The binder, an antibody Fv, covered a two-part surface of an IDEAL domain-containing protein from Clostridiaceae. One part was a strand bearing a lysine and a leucine, running into an acidic turn and flanked by a loop. The other was a face of the C-terminal helix, where a leucine lay among polar and charged side chains.

Target sequence: MARKIIKDTKYCQIFSQGKMLDEEYTYCIERIFVKAKDREEIRFSLYKDTVMTPQRYIPRSLDVTEEELIELIKQAIENSVFSKEFIKNLNELLNQKQSKN

Starting design: VH: EVQLQESGPSLVKPSQTLSLTCSVTGDLSTGGIWSWIRKFPGNKLEYMGYILFDGEKYYHPSLKSRISITRDTSKNQHYLQLSSVTTEDTATYYCANRQLQYWGEGTLVTVSA VL: DIVLTQSPATLSVTPGDSVSLSCRASQSIVIFLHWYQQKSHESPRLLIKYVSRLHSGIPSRFSGSGSGTDFTLSINSVETEDFGMYFCQQTFNKPSTFGGGTKLEIK

Predicted starting complex, target first:
Amino acid sequence: MARKIIKDTKYCQIFSQGKMLDEEYTYCIERIFVKAKDREEIRFSLYKDTVMTPQRYIPRSLDVTEEELIELIKQAIENSVFSKEFIKNLNELLNQKQSKN
Amino acid sequence: EVQLQESGPSLVKPSQTLSLTCSVTGDLSTGGIWSWIRKFPGNKLEYMGYILFDGEKYYHPSLKSRISITRDTSKNQHYLQLSSVTTEDTATYYCANRQLQYWGEGTLVTVSA
Amino acid sequence: DIVLTQSPATLSVTPGDSVSLSCRASQSIVIFLHWYQQKSHESPRLLIKYVSRLHSGIPSRFSGSGSGTDFTLSINSVETEDFGMYFCQQTFNKPSTFGGGTKLEIK
Repeated sequence: MARKIIKDTKYCQIFSQGKMLDEEYTYCIERIFVKAKDREEIRFSLYKDTVMTPQRYIPRSLDVTEEELIELIKQAIENSVFSKEFIKNLNELLNQKQSKN
Repeated sequence: EVQLQESGPSLVKPSQTLSLTCSVTGDLSTGGIWSWIRKFPGNKLEYMGYILFDGEKYYHPSLKSRISITRDTSKNQHYLQLSSVTTEDTATYYCANRQLQYWGEGTLVTVSA
Repeated sequence: DIVLTQSPATLSVTPGDSVSLSCRASQSIVIFLHWYQQKSHESPRLLIKYVSRLHSGIPSRFSGSGSGTDFTLSINSVETEDFGMYFCQQTFNKPSTFGGGTKLEIK
């Protein structure tokens, strides 16, 4: 079965989104295919509802491969970017979503 | 600021389809994600489902065979349809944004012969 | 489905008292727990998101704590306007579910 494309732009195709909505903003983590690079990346993006345009894309996003994201998380932990409470909650979240299997 | 108002019949007969409209006004009323929630007698709340600006939908599994949530973006309205109702569907029905920050006033729908 | 159990079902207090309302989840919901107030003849009102994040416009006498399966809404020095129903909601797993509520009433 062909993978669903949520949005197809000049730059990329978006395959899936995790969304958090807060007021007029939609914060996303997205799986994209970057046409020029011929590879998938993870995009951290922001969308805004405006009077004229719902869900307007707010430039710019951060696009990284999963390997780059793991390296960033490792660096954030090693350099105390994340609070201890955040790390505890992230660990519990990962365990809960994995332990179901 | 966003304002929501439910409208529709207050009395529905068993086996019929319950149909409600949510009208959204105010800033940013053309976007977002809109939900339906109902409150049964006895203060039990049930999150029924939602529709996104792009048409993506979610329905509570227990309602999946009977519920339809749709929208008309040109009118800033979204709609709830619940088919084959029984007296157990008697409740106050609310529309709200997905984060449940803005709620409509609610409308009581009684399912009775 | 994740079941949220609120206790007590009814809590009778005098204005000025400080109270704690309990919400327990049937499994860990991490921090994906939210609190709502519903006064008679009104729609629900969001009080707190993610356990402890006070919603804009909500008085600072309201606070929340907990994680995992056990959560508490605290009201420091209850005011007459605070009487009504209080509901917790989880958004960790679909379907999102609500607790059965705690009625806060005047003694």

Structures and outcomes alike were computed by a predictive model, not measured in an assay. Binder residues carry the prefix H: for the heavy chain or L: for the light, target residues carry none, and numbering is sequential along each chain rather than by an antibody scheme.

At the start, H:I33 and H:Q99 rested against L21 of the strand, H:E56 formed a salt bridge with K19, and H:Y102 hydrogen-bonded to E23. The light chain met the helix, with L:V30 against N89 and E92, L:F32 against L93, and L:F92 against Q96 and K97. Each candidate was made from the best design so far, called the reference, and compared with it.

When H:T30F and H:L52V were introduced, predicted binding held steady. In CDR-H1, the threonine had only grazed T50 and P54, whereas the phenylalanine lay against V51, T53 and P54 of the target loop. In CDR-H2, valine brushed K19 as lightly as leucine had. The broader contact with the loop brought no net benefit in this pairing, and neither mutation was kept.

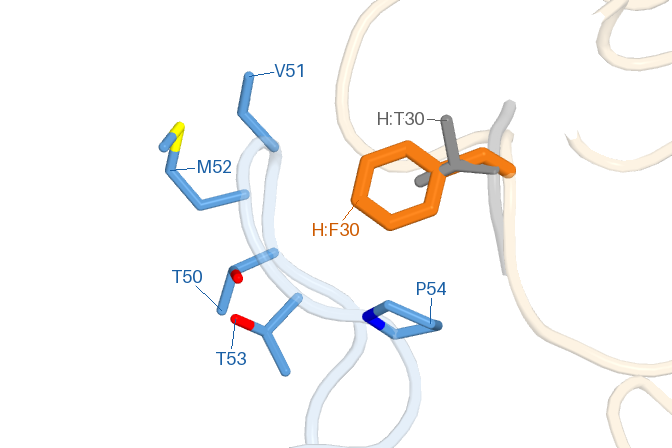
H:T30F beside target residues T50 to P54, with the old side chain in gray, the new one in orange and the target's residues in blue. Only one of the repeated predictions is pictured each time, with dashes for its possible hydrogen bonds; the discussion ignores those that don't recur across predictions.

The candidate with H:T30V and L:S28G seemed, by prediction, to have about the same affinity as the reference. Valine gave up the threonine's faint contact with T50 and P54. In CDR-L1, L:S28 had hydrogen-bonded to E92 and rested on Q96, and glycine retained only a light touch on Q96. The serine's hydrogen bond therefore appeared dispensable in this setting. The reference stood.

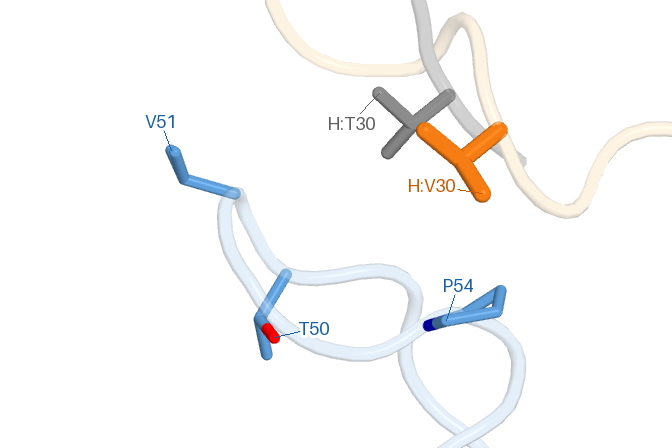
H:T30V with target residues T50, V51 and P54.

For L:Y50L with L:F92D, the predicted consequence for complex formation was a large loss. In CDR-L2, leucine lost the tyrosine's marginal contact with M20. In CDR-L3, aspartate kept the backbone hydrogen bond to K97 but replaced the ring's packing on Q96 and K97 with a hydrogen bond to the former and a salt bridge to the latter. L:S28 also gained a backbone hydrogen bond to Q96. Exposed polar bonds compete with water and may have been poor compensation for the aromatic surface, although the tyrosine's removal could also have mattered. The pair was discarded.

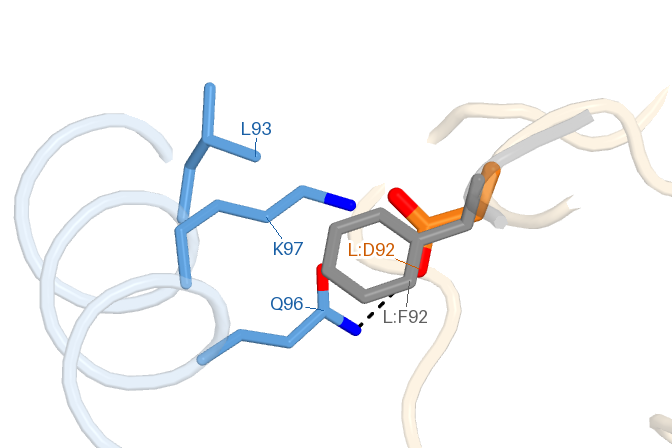
L:F92D with target residues L93, Q96 and K97.

As for the candidate carrying H:I33S and H:W34M, it was predicted to bind about as well as the reference. Of these CDR-H1 residues, the small serine scarcely reached L21, on which isoleucine had packed, while position H:34 made no lasting target contact in either form. Elsewhere, H:T30 settled against E24, H:D54 formed a salt bridge with K19, and H:R98 came to lie on L21. These gains may have offset the lost packing. The reference was unchanged.

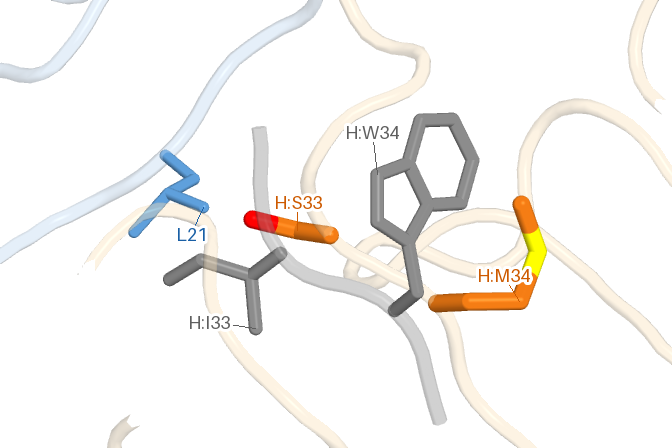
H:I33S and H:W34M with target residue L21.

The binder was next changed by L:S28D and L:V30H, and the outcome for predicted binding was a steep decline. The serine had bonded to E92, and the valine had fitted against N89 and E92. The candidate could not be placed reliably on the target, so its contacts were unknown. Aspartate may have been repelled by E92, or the larger, more polar histidine may have suited the valine's site poorly. Neither was retained.

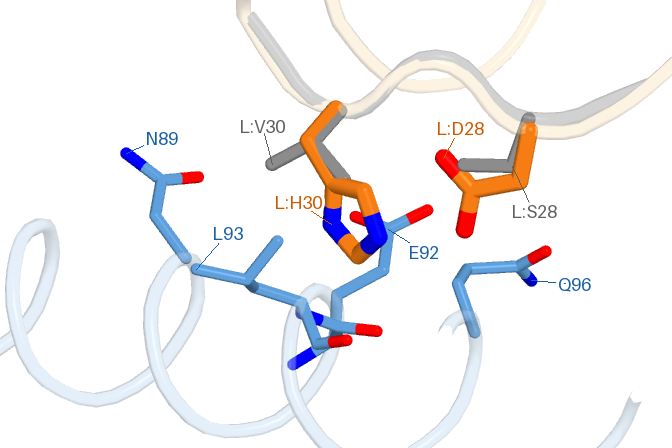
L:V30H and L:S28D, superimposed on the reference pose, with target residues N89, E92, L93 and Q96.

Introducing L:V30R and L:I31T gave much looser predicted binding. In the reference, L:V30 sat against the helix and its neighbor L:I31 merely skimmed N89. No trustworthy arrangement emerged for the new complex. Arginine might in principle have paired with E92, but the result suggested that a long, charged side chain was a poor substitute for a compact nonpolar one, with the caveat that threonine came with it. The starting design remained the reference.

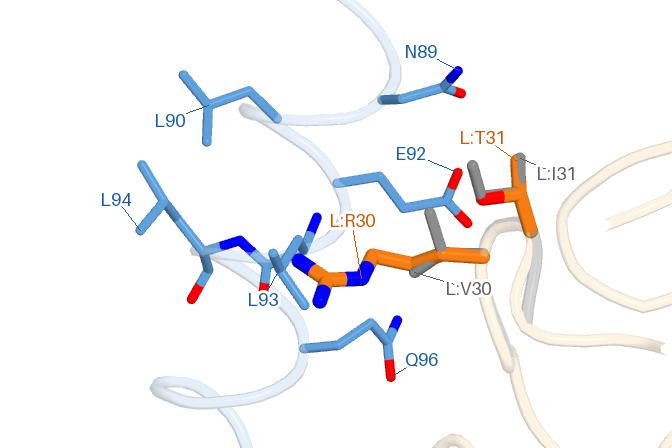
L:V30R and L:I31T, overlaid on the reference pose, with target helix residues including N89, E92 and L93.

With H:L28K and H:Y102H, the computed affinity was higher than that of the reference. In CDR-H1, leucine had packed against E24, which lysine only brushed. In CDR-H3, histidine preserved the tyrosine's hydrogen bond to E23. The contacts thus did not explain the gain, though a positive charge near the acidic run of D22, E23 and E24 may have helped at a distance. Both mutations passed into the new reference.

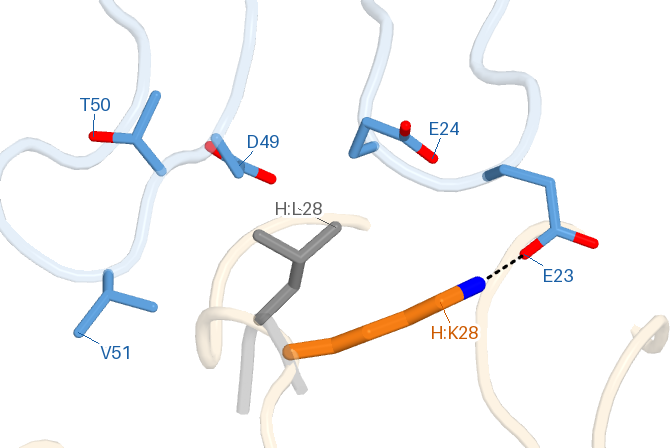
H:L28K with target residues E23, E24, D49, T50 and V51.

The modelled effect of H:F53Y, L:V30I and L:H55Y on complex formation was a gain. In CDR-H2, H:F53 had lain against K19, L21 and Q55, but tyrosine held no stable contact. L:I30 kept the valine's contacts with N89 and E92 and extended to L93. In CDR-L2, L:Y55 made a hydrogen bond to E23, which histidine had hardly reached. Slightly more aliphatic surface on the helix and a longer donor at the acidic turn were both plausible contributors, but could not be separated. All three mutations were carried forward.

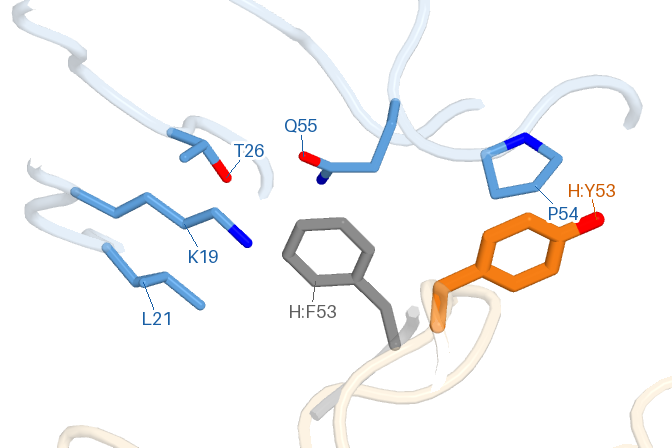
H:F53Y with target residues K19, L21, T26, P54 and Q55.

The candidate combining H:S29T, H:I33V and L:I30F was expected to bind the target far worse. Threonine lost the serine's slight contact with T50, and valine packed on L21 as isoleucine had. L:F30 lay against E92, L93 and Q96 but left N89, while the hydrogen bond from L:S28 to E92 and the backbone hydrogen bond between L:F92 and K97 both disappeared. The bulky ring may have shifted the light chain on the helix, although its effect was not isolated. The candidate was set aside.

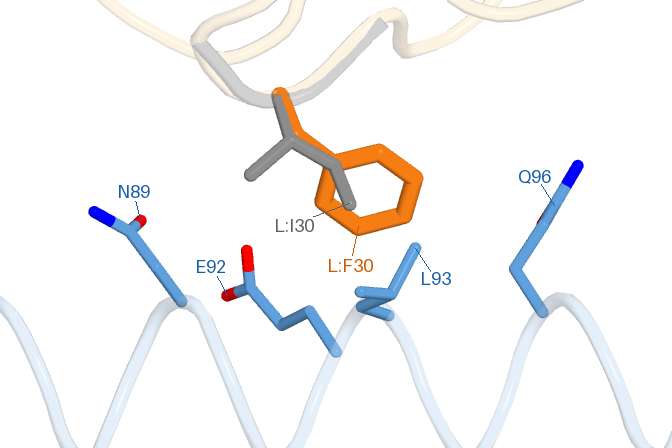
L:I30F with target residues N89, E92, L93 and Q96.

The mutations H:Y53R and L:I30R were then made, and the computed result for binding was a sharp decline. H:Y53 had no persistent contact to lose, whereas L:I30 had spanned N89, E92 and L93. The candidate's placement was too uncertain for new contacts to be read. Arginine at L:30 had now accompanied a large loss with two different partner mutations, which strengthened the inference that this site preferred a modest aliphatic group. The reference was retained.

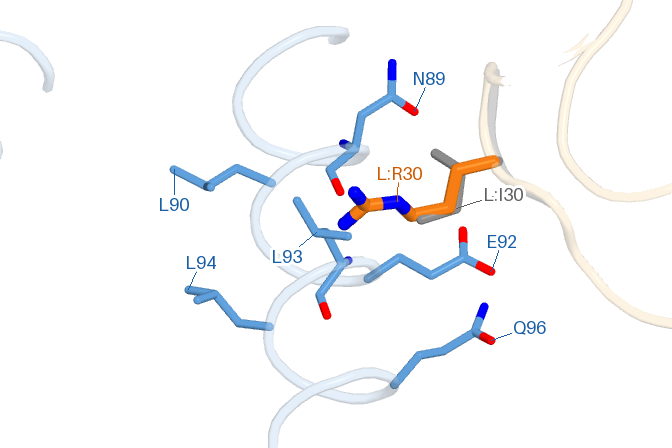
L:I30R, laid onto the reference pose, with target helix residues including N89, E92, L93 and Q96.

When H:G32S and L:S52K were put in, modelled binding stayed about level. Neither original residue had engaged the target consistently. The serine in CDR-H1 now hydrogen-bonded to D49, with the backbone also taking part, and the lysine in CDR-L2 formed a salt bridge with E85. These added polar contacts may have repaid little more than the cost of displacing water. The mutations were not carried forward.

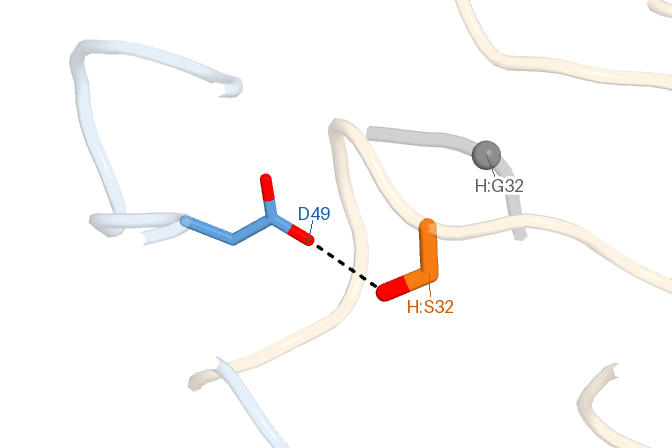
H:G32S with target residue D49.

The predicted affinity of the candidate with H:I33W, H:L52Q and H:R98M was seemingly much the same as the reference's. Tryptophan covered K19 as well as the isoleucine's partner L21, and glutamine hydrogen-bonded to K19 where leucine had packed against it. In CDR-H3, however, methionine kept little of the arginine's contact with L21, and the salt bridge from H:E56 to K19 was lost. Gains and losses on the strand may have cancelled, and the reference stayed in place.

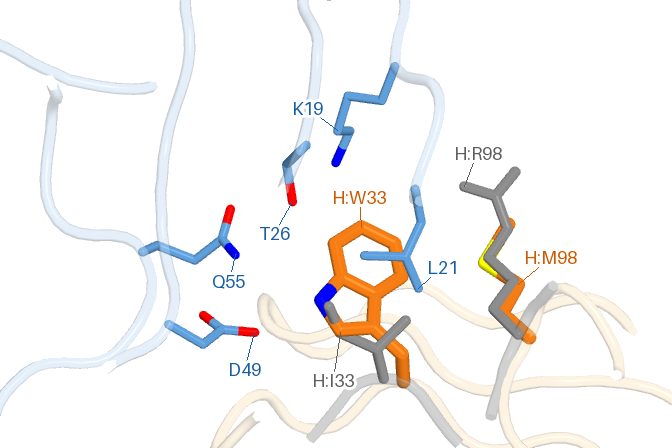
H:I33W and H:R98M with target residues K19, L21, T26, D49 and Q55.

For L:F32R together with L:F92H, the predicted consequence for complex formation was a large loss. L:F32 of CDR-L1 had lightly touched L93, and L:F92 had lain across Q96 and K97, with a backbone hydrogen bond to K97. No dependable model of the new complex was obtained. Exchanging both phenylalanines for polar side chains probably removed nonpolar cover from the helix. Neither mutation was kept.

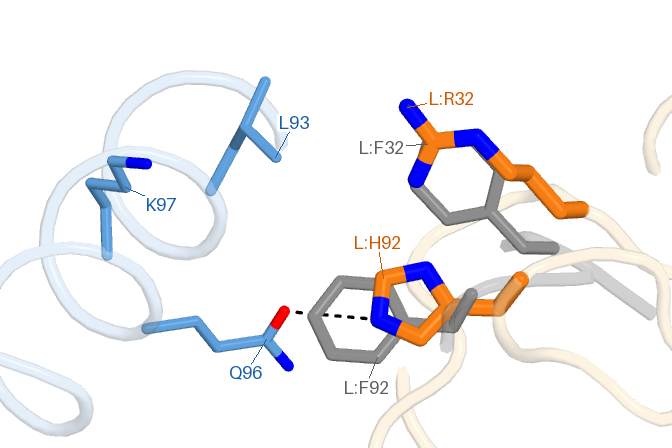
L:F92H and L:F32R with target residues L93, Q96 and K97.

The candidate bearing H:G31N, L:F32H and L:F92D was predicted to bind far worse than the reference. In CDR-H1, asparagine traded the glycine's faint contact with P54 for an equally faint one with D49. Histidine lost touch with L93, and aspartate only grazed Q96 and K97, which the phenylalanine had covered. L:N93 lost its hydrogen bond to K97, although L:S28 gained a backbone hydrogen bond to Q96. Reduced contact with the helix was the likely cause, and the candidate was dropped.

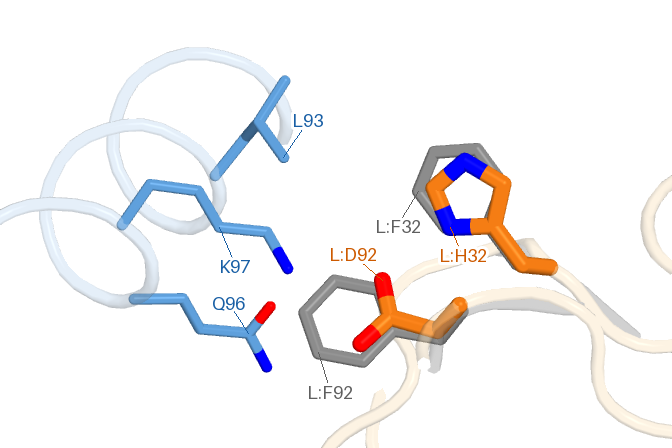
L:F92D and L:F32H with target residues L93, Q96 and K97.

The binder was then changed by H:I33E and H:L52E, and the outcome for predicted binding was an improvement. Isoleucine had rested on L21 and leucine on K19. Both glutamates formed salt bridges with K19, and H:E33 still packed on L21, presumably through its methylene groups. H:E56 gave up its own bridge to K19, while H:D27 came against V51 and H:K28 against D49 and T50. Complementing the charge of K19 without uncovering L21 was a likely reason for the gain, perhaps aided by the closer fit of CDR-H1. Both mutations were kept.

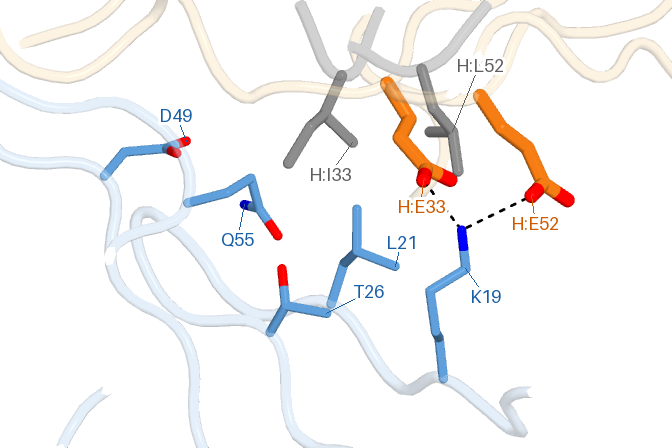
H:I33E and H:L52E with target residues K19, L21, T26, D49 and Q55.

The best design overall carried H:L28K, H:I33E, H:L52E, H:F53Y, H:Y102H, L:V30I and L:H55Y. It was predicted to bind far better than the start, with a confidently modelled interface.

Final design: VH: EVQLQESGPSLVKPSQTLSLTCSVTGDKSTGGEWSWIRKFPGNKLEYMGYIEYDGEKYYHPSLKSRISITRDTSKNQHYLQLSSVTTEDTATYYCANRQLQHWGEGTLVTVSA VL: DIVLTQSPATLSVTPGDSVSLSCRASQSIIIFLHWYQQKSHESPRLLIKYVSRLYSGIPSRFSGSGSGTDFTLSINSVETEDFGMYFCQQTFNKPSTFGGGTKLEIK

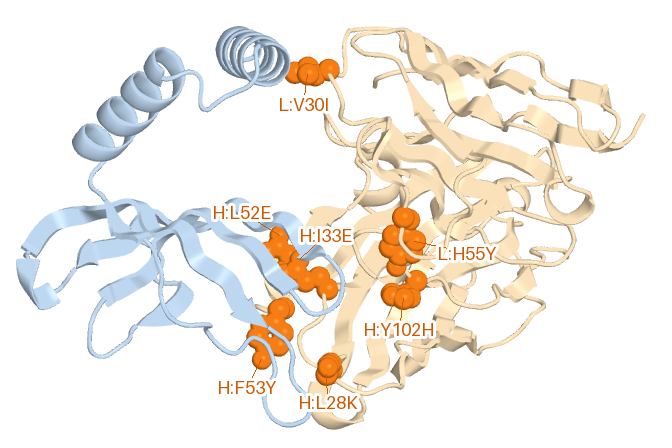
The whole final complex, with the target in pale blue, the binder in pale orange and the side chains that differ from the start as orange spheres.

On the helix, the predictions favored well-fitted nonpolar side chains: a branched aliphatic residue at L:30 against N89, E92 and L93, and phenylalanines at L:32 and L:92 against L93, Q96 and K97. On the strand they favored glutamates at H:33 and H:52 around K19, with L21 still covered. At the acidic turn they favored the hydrogen-bond donors H:H102 and L:Y55 for E23, with a lysine at H:28 that ended against the nearby loop. Since mutations always came in groups, these assignments remained inferences. Extra contacts from H:30, H:32 and L:52 brought no evident benefit. What the predictions most consistently disfavored was histidine, arginine or phenylalanine at L:30, and polar or charged replacements for the phenylalanines at L:32 and L:92, even when a salt bridge formed in exchange.